Client: My target is DapX from Pseudomonadota: MNVISAGLDKSATDAANRAQNRASTTMDVQSAADDTGLPMLVVRGPFNVVWQRLPAALEKVGMKVTDSTRSQGNMAVTYKPLSDSDWQELGASDPGLASGDYKLQVGDLDNRSSLQFIDPKGHTLTQSQNDALVAVFQAAFSK

My starting antibody Fv is: VH: QVQLVQSGAEVKKPGASVKVSCKAFGYTFTRYIMHWVRQAPGQGLEWVGWINGSSGDTNYAQKFQGRVTMTRDTSISTAYMELSRLRSDDTAVYYCARNQRPFFTFDIWGQGTMVTVSS VL: DIQMTQSPSSVSASVGDRVTIACRASESNSFFFNWYQQRPGKAPQLLIYAASNLQSGVPSRFSGSGSGTDFTLTINSLQPEDFATYYCQQSKNDLFTFGGGTKLEIK

Modelled complex:
Amino acid sequence: MNVISAGLDKSATDAANRAQNRASTTMDVQSAADDTGLPMLVVRGPFNVVWQRLPAALEKVGMKVTDSTRSQGNMAVTYKPLSDSDWQELGASDPGLASGDYKLQVGDLDNRSSLQFIDPKGHTLTQSQNDALVAVFQAAFSK
Amino acid sequence: QVQLVQSGAEVKKPGASVKVSCKAFGYTFTRYIMHWVRQAPGQGLEWVGWINGSSGDTNYAQKFQGRVTMTRDTSISTAYMELSRLRSDDTAVYYCARNQRPFFTFDIWGQGTMVTVSS
Amino acid sequence: DIQMTQSPSSVSASVGDRVTIACRASESNSFFFNWYQQRPGKAPQLLIYAASNLQSGVPSRFSGSGSGTDFTLTINSLQPEDFATYYCQQSKNDLFTFGGGTKLEIK
């Protein structure tokens, strides 16, 4: 597969999708690190919009919200990995996260929001695990 | 480098008010919550409240409700804590501390401001 | 509000000893459970976060454990710089609570 040719076709497709998605609630998702170097996802949207959309997006990727505290930006979620066929149907790859109870910390970055997952053992995700969630949440926030 | 620098020591009489400042350096002030924590001489740490650097939203410990006001000035990256109707048992060192997500740790502390309330 | 019971209030120990400090919370939330060290005349410093994770630069002789409502801090092979006061801390529902502290003194 030609990466350069696929990249140019993807670039044109992405531009068309961005133009079309201005009329939808689809949100761009990127991988980043916070000021202390901990991995985070950055979602293009204000806190209020991202917070409202998160439960539905989480459900699509096998994460069920069991408790939340909006003023802390915190959600407790239970994760059960989707099947391989369900990942394919979503249009994403299995991120390789263990099943269990996670915490999701949502931060206000003005016109963007951060997402930081804490695994069942109390560790932030590795950068590699965080990176794997970009495509997952990009798909989850799509219609 | 990241640091918090607080205003100098204060001596006040009972019934007065005090306002302590905490200036942030080396990070984006508006992206963090700032806590205030006090410590009476020879005593433990006592949480007073927090202020969101971006929204200005606050939350106070019940003990201080009605007497504490936290504000901030985003243009100079500074948080303020004002405590009114001072009593002798408000004598303490007052610390500011930055809230680090995602574990709500107090990862950076100011040097502390001694507030002495005496007749 | 979360109530935190920290014990003992003071410990007398020698360099090289093993010390265990306990903290009991009135409500379960190990996700937001942290330990701080305060040396005399200094501001507190973060030591352990999320019950068991060492902050960067903290020596491996420190360890934290526990879940639910019962948590411990263990210091193996005490060093002179470890004589300080230790505080547990927890948060829930936008409220934050410190334990009463444990002063670790040289015997």

How does it sit?

Consultant: Every structure and outcome here is computed, not measured. H: and L: mark the binder's heavy and light chains, each numbered sequentially; unprefixed residues are the target's.

CDR-H3 lies across the target's strands around Gln105, Gln116 and Ile118. CDR-H1 reaches Asp35 and Leu109, while CDR-L1 meets Asn74 and Lys103. This design is our first reference.

Client: The first trial puts lysine in place of H:Arg101, which rests against Gln105 and Gly107. Is predicted binding worse or better?

Consultant: Worse. No reliable pose emerges. Lysine keeps the charge, so arginine's broad, flat tip may be what matters.

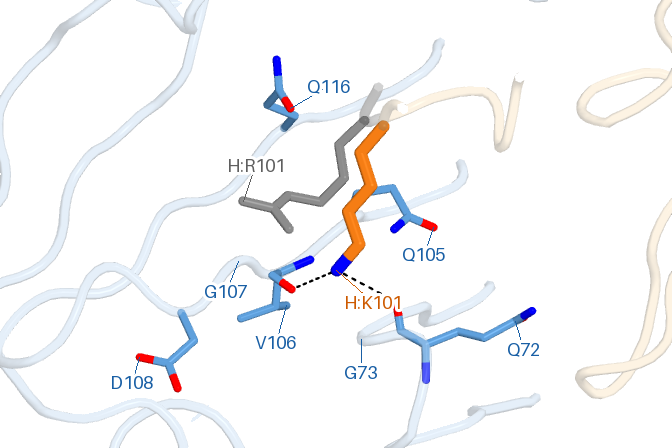
Lysine in place of H:Arg101 near Gln105 and Gly107, with the old side chain gray, the new orange and target residues blue. The close-ups each come from a single predicted structure, whose polar contacts are dashed; the text follows the consensus of the predictions, so the two can differ.

Client: Take aspartate in place of H:Phe103, leucine in place of L:Phe31 and aspartate in place of L:Ser52. Both phenylalanines touch Ile118; the serine has no consistent partner. Would this improve our hit?

Consultant: No, a predicted setback. The pose is uncertain, and the edits' effects can't be separated.

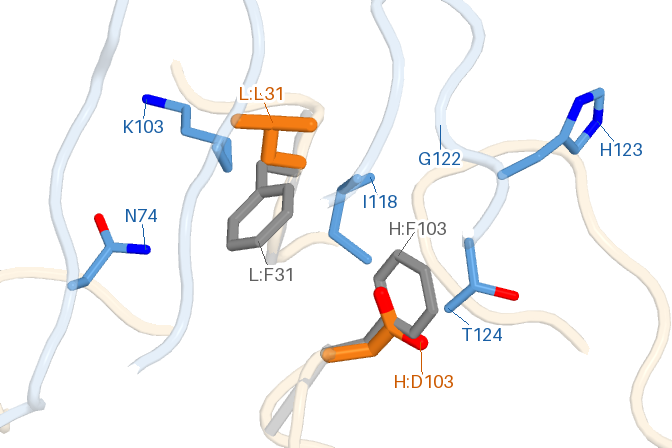
Leucine at L:31 and aspartate at H:103, overlaid on the reference pose near Lys103 and Ile118.

Client: H:Phe103 contacts Ile118, Gly122 and Thr124. Does methionine in its place help?

Consultant: No, modelled binding is worse, with no dependable pose. A flexible hydrophobic chain apparently can't replace the ring.

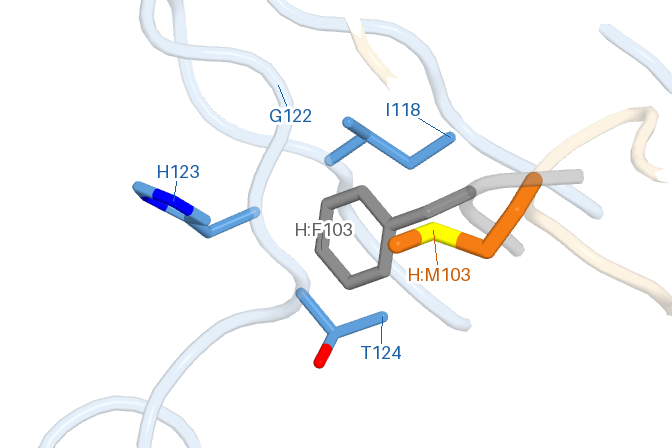
Methionine in place of H:Phe103, near Ile118 and Thr124.

Client: Worse or better with glutamate in place of that same H:Phe103?

Consultant: Predicted worse, again without a settled pose. Charge probably suits the greasy Ile118 surface poorly.

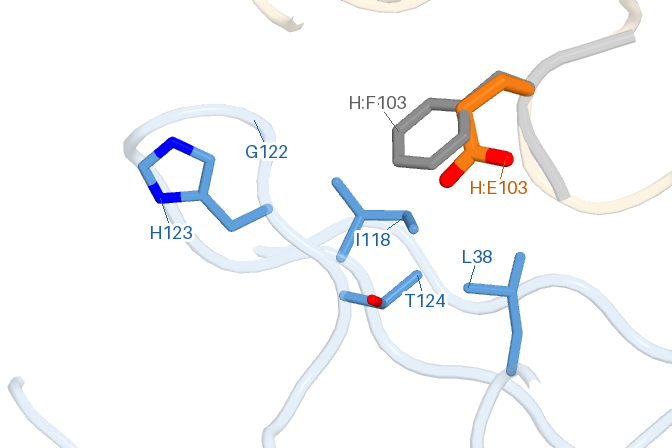
Glutamate at H:103, overlaid on the reference pose near Ile118.

Client: L:Asn93 only brushes Gln72. Would glycine in its place improve on the reference?

Consultant: Yes, a large predicted improvement, carried forward. Glycine just grazes Thr69 and Gln72. L:Phe32 gains contact with Lys103, while H:Gln100, L:Phe31 and L:Asp94 lose contacts. That hardly explains the gain; perhaps glycine lets CDR-L3 relax.

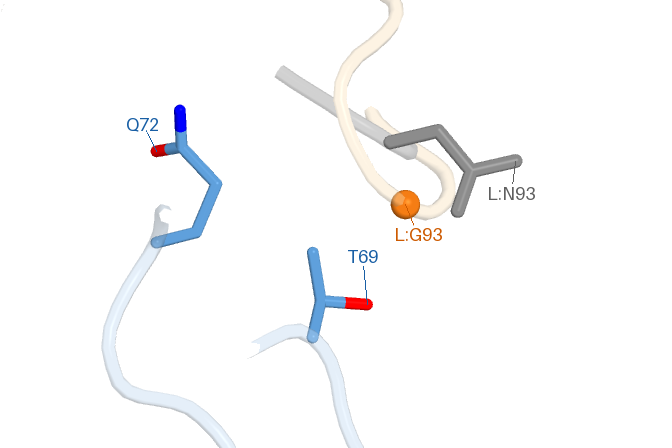
Glycine in place of L:Asn93, near Thr69 and Gln72.

Client: L:Phe31 now lies against Asn74 and Lys103, its backbone hydrogen-bonded to the latter. Does tryptophan in its place bind better?

Consultant: Yes, predicted binding goes up, making this the reference. Tryptophan keeps those contacts and adds Met75 and Ala76, so its larger ring probably helps by covering more surface.

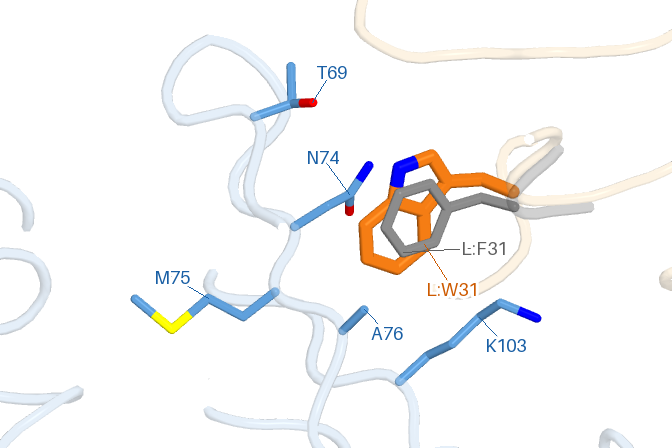
Tryptophan in place of L:Phe31, near Asn74, Met75, Ala76 and Lys103.

Client: Is binding worse or better with histidine in place of H:Arg101, still against Gln105 and Gly107?

Consultant: Far worse, as modelled. Histidine hydrogen-bonds to Gln105 but loses Gly107, and L:Trp31 loses Met75. Together with lysine's result, this suggests arginine's reach and shape both count.

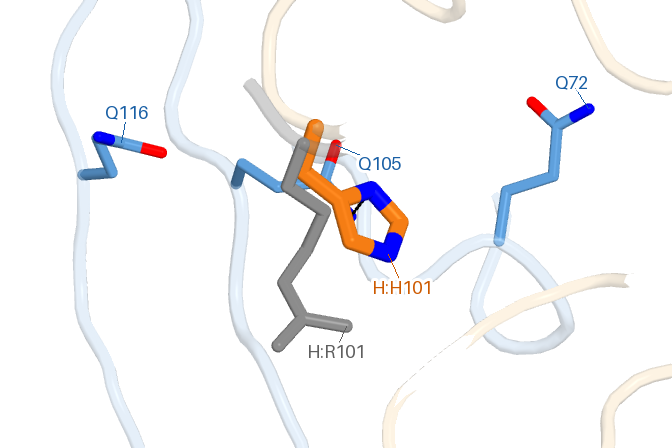
Histidine in place of H:Arg101 near Gln105, with the old binder overlaid on the new pose.

Client: Would isoleucine in place of H:Phe103, now touching Ile118 and Thr124, improve our hit?

Consultant: No, a large predicted setback. Isoleucine holds Ile118 but cedes Thr124 to H:Pro102. The branched chain seems unable to span the patch.

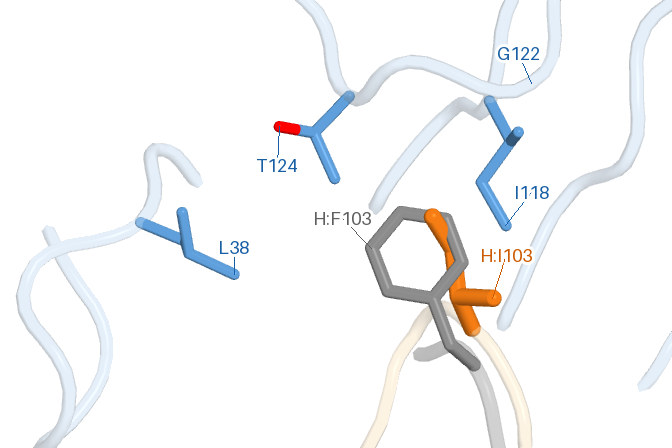
Isoleucine in place of H:Phe103, near Ile118 and Thr124.

Client: L:Trp31 covers Asn74, Met75, Ala76 and Lys103. Does leucine in its place help?

Consultant: No, it is expected to bind worse. Only a faint touch on Lys103 remains, suggesting this site rewards a broad aromatic face.

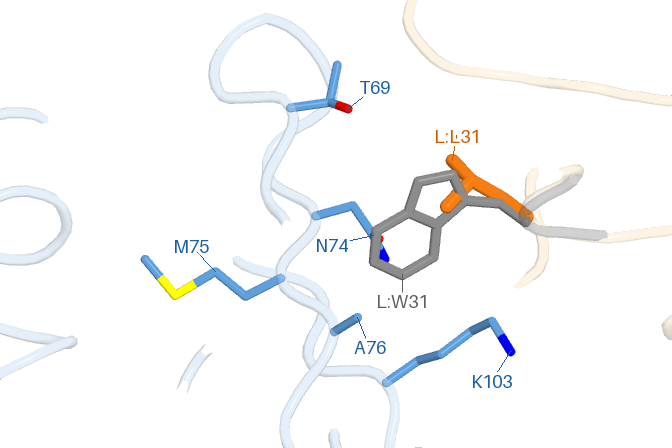
Leucine in place of L:Trp31, near Asn74 and Lys103.

Client: H:Ile33 skims the helical residues Ser71 and Gln72. Worse or better with leucine in its place?

Consultant: Predicted worse. Leucine skims only Gln72; such faint contacts don't explain the result.

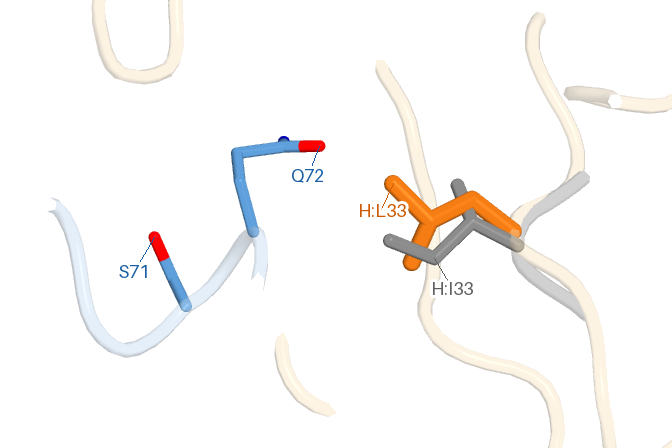
Leucine in place of H:Ile33, near Ser71 and Gln72.

Client: This trial puts glutamate in place of H:Ser54, which hydrogen-bonds to Asp108, and tyrosines in place of H:Phe103, on Ile118 and Thr124, and H:Phe104, on Gln72, Asn74 and Gln105. Would switching be an improvement?

Consultant: No, a large computed setback. Both tyrosines add hydrogen bonds, but glutamate loses the Asp108 bond and sits near Asp110. Repulsion is plausible, as is a cost for burying hydroxyls; no edit is isolated.

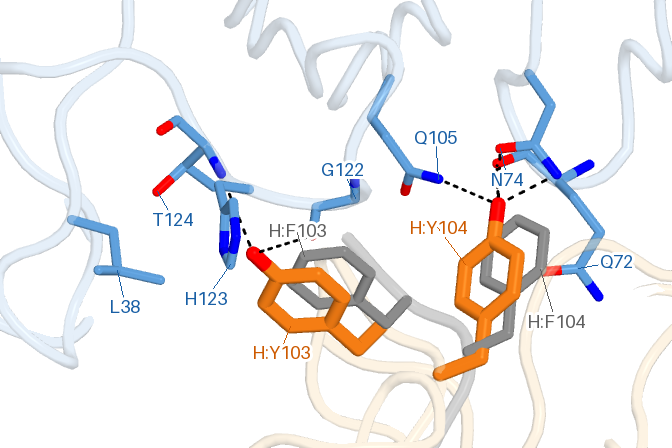
Tyrosines at H:103 and H:104, near Asn74, Gln105, Gly122 and Thr124.

Client: Consider tyrosine in place of H:Ser54, Asp108's partner; glutamate in place of H:Asn99, which grazes Gln72; and valine in place of L:Phe32, against Lys103 and Ile118. Does binding rise?

Consultant: No, predicted binding falls. The pose shifts: tyrosine meets Ala6 instead of Asp108, glutamate still grazes Gln72, and valine has no lasting contact. Either lost interaction could contribute.

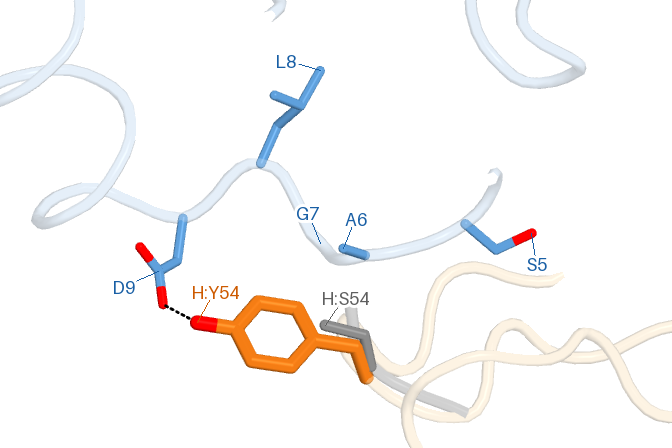
Tyrosine in place of H:Ser54 near Ala6, with the old binder overlaid on the new pose.

Client: H:Arg31 leans on Leu109. Is binding worse or better with histidine in its place?

Consultant: Predicted better, so the edit stays. Histidine keeps Leu109, and both it and H:Thr30 gain hydrogen bonds to Asp110. The compact polar ring may seat CDR-H1 more snugly.

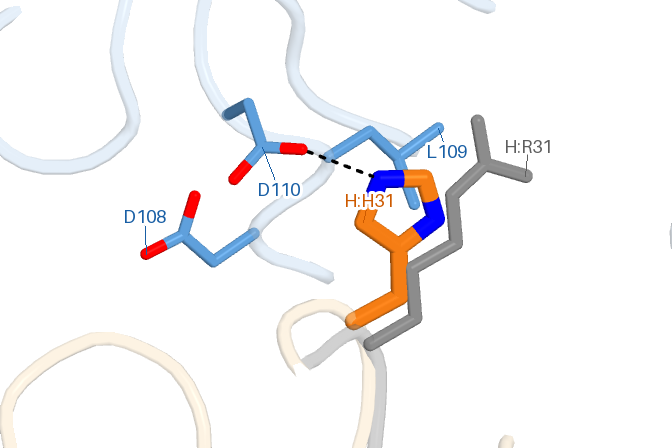
Histidine in place of H:Arg31, near Leu109 and Asp110.

Client: Would this new reference improve with isoleucine in place of H:Phe103, still on Ile118 and Thr124?

Consultant: No, again a large predicted setback. Isoleucine misses Thr124, H:Thr30 loses Asp110, and H:Gln100 trades Asp35 for Thr36. The ring appears important in both backgrounds.

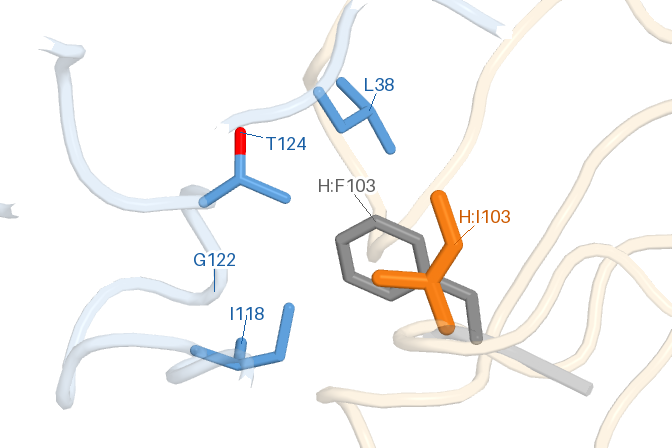
Isoleucine in place of H:Phe103, near Leu38, Ile118 and Thr124.

Client: Now take lysine in place of H:Tyr32, which hydrogen-bonds to Asp35; threonine in place of H:Phe104, against Gln72, Asn74 and Gln105; and aspartate in place of L:Ser30, which brushes Lys103. Does this bind better?

Consultant: Yes, modelled binding goes up, and all three carry forward. Lysine forms a salt bridge with Asp35, threonine only skims the ring's former partners, and aspartate sits near the like-charged Asp67. L:Trp31 gains Leu104 and Gln105 but loses Met75 and its backbone bond to Lys103. The salt bridge may outweigh the costs, but no single edit can take credit.

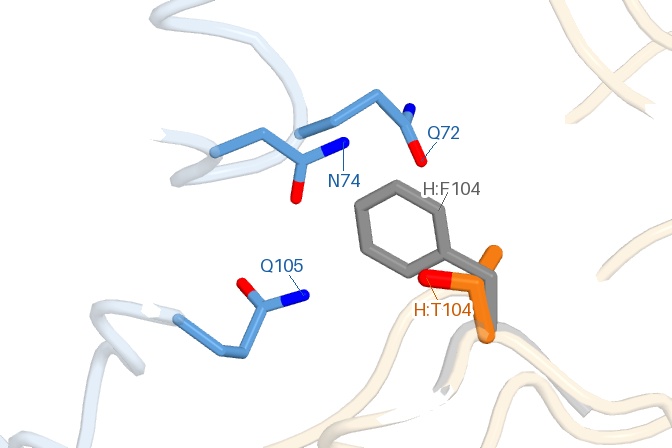
Threonine in place of H:Phe104, near Gln72, Asn74 and Gln105.

Client: H:Pro102 nestles among Leu38, Gln105, Gln116 and Ile118. Worse or better with histidine in its place?

Consultant: Far worse, by prediction. Histidine adds hydrogen bonds to both glutamines but loses Ile118, while H:Arg101 loses Gly107. Proline's compact, rigid ring probably shapes the loop.

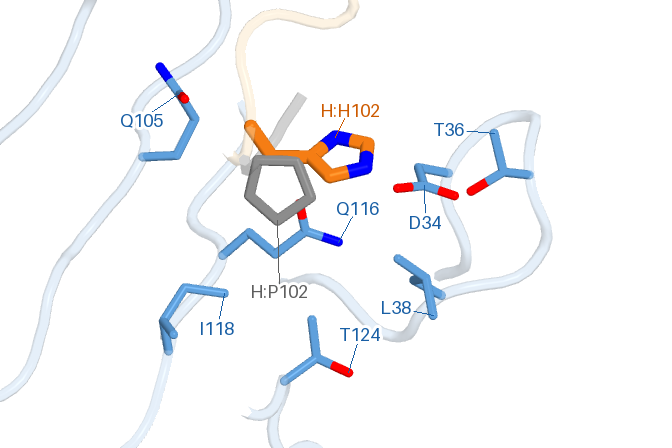
Histidine in place of H:Pro102, near Leu38, Gln105, Gln116 and Ile118.

Client: Which variant ranks highest?

Consultant: The one carrying H:His31, H:Lys32, H:Thr104, L:Asp30, L:Trp31 and L:Gly93. It is predicted to bind far better than the start, with a confidently modelled interface.

Its sequence is: VH: QVQLVQSGAEVKKPGASVKVSCKAFGYTFTHKIMHWVRQAPGQGLEWVGWINGSSGDTNYAQKFQGRVTMTRDTSISTAYMELSRLRSDDTAVYYCARNQRPFTTFDIWGQGTMVTVSS VL: DIQMTQSPSSVSASVGDRVTIACRASESNDWFFNWYQQRPGKAPQLLIYAASNLQSGVPSRFSGSGSGTDFTLTINSLQPEDFATYYCQQSKGDLFTFGGGTKLEIK

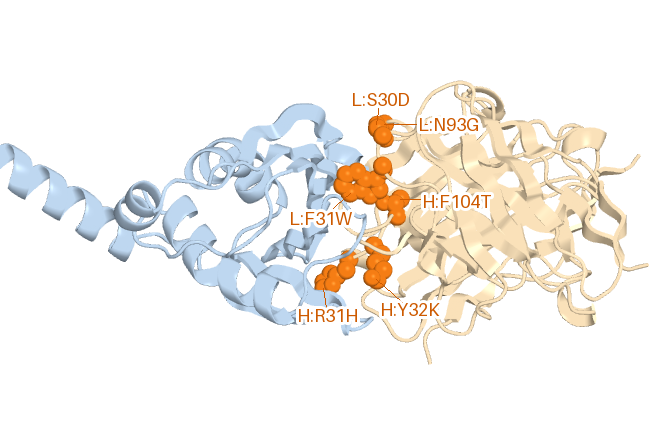
The final complex, with the target pale blue, the binder pale orange and side chains differing from the start as orange spheres.

Client: What does this target want from a binder?

Consultant: The predictions favor a CDR-H3 core across the strands: long, flat-tipped H:Arg101 along Gln105 and Gly107, rigid H:Pro102 beside Leu38 and Ile118, and aromatic H:Phe103 spanning Ile118 and Thr124. On the light chain, they favor a large aromatic at L:31, glycine at L:93 and, less certainly, phenylalanine at L:32.

Facing the target's aspartates, they favor hydrogen-bond donors or positive charge: histidine at H:31 for Asp110 and, judging only from combined edits, lysine at H:32 for Asp35 and serine at H:54 for Asp108. H:104 can lose its ring, at least alongside other edits.

They argue against replacing the core residues, shrinking L:31, leucine at H:33 and, tentatively, an acid near Asp110. Extra hydrogen bonds don't rescue predicted binding when the core's close fit is lost.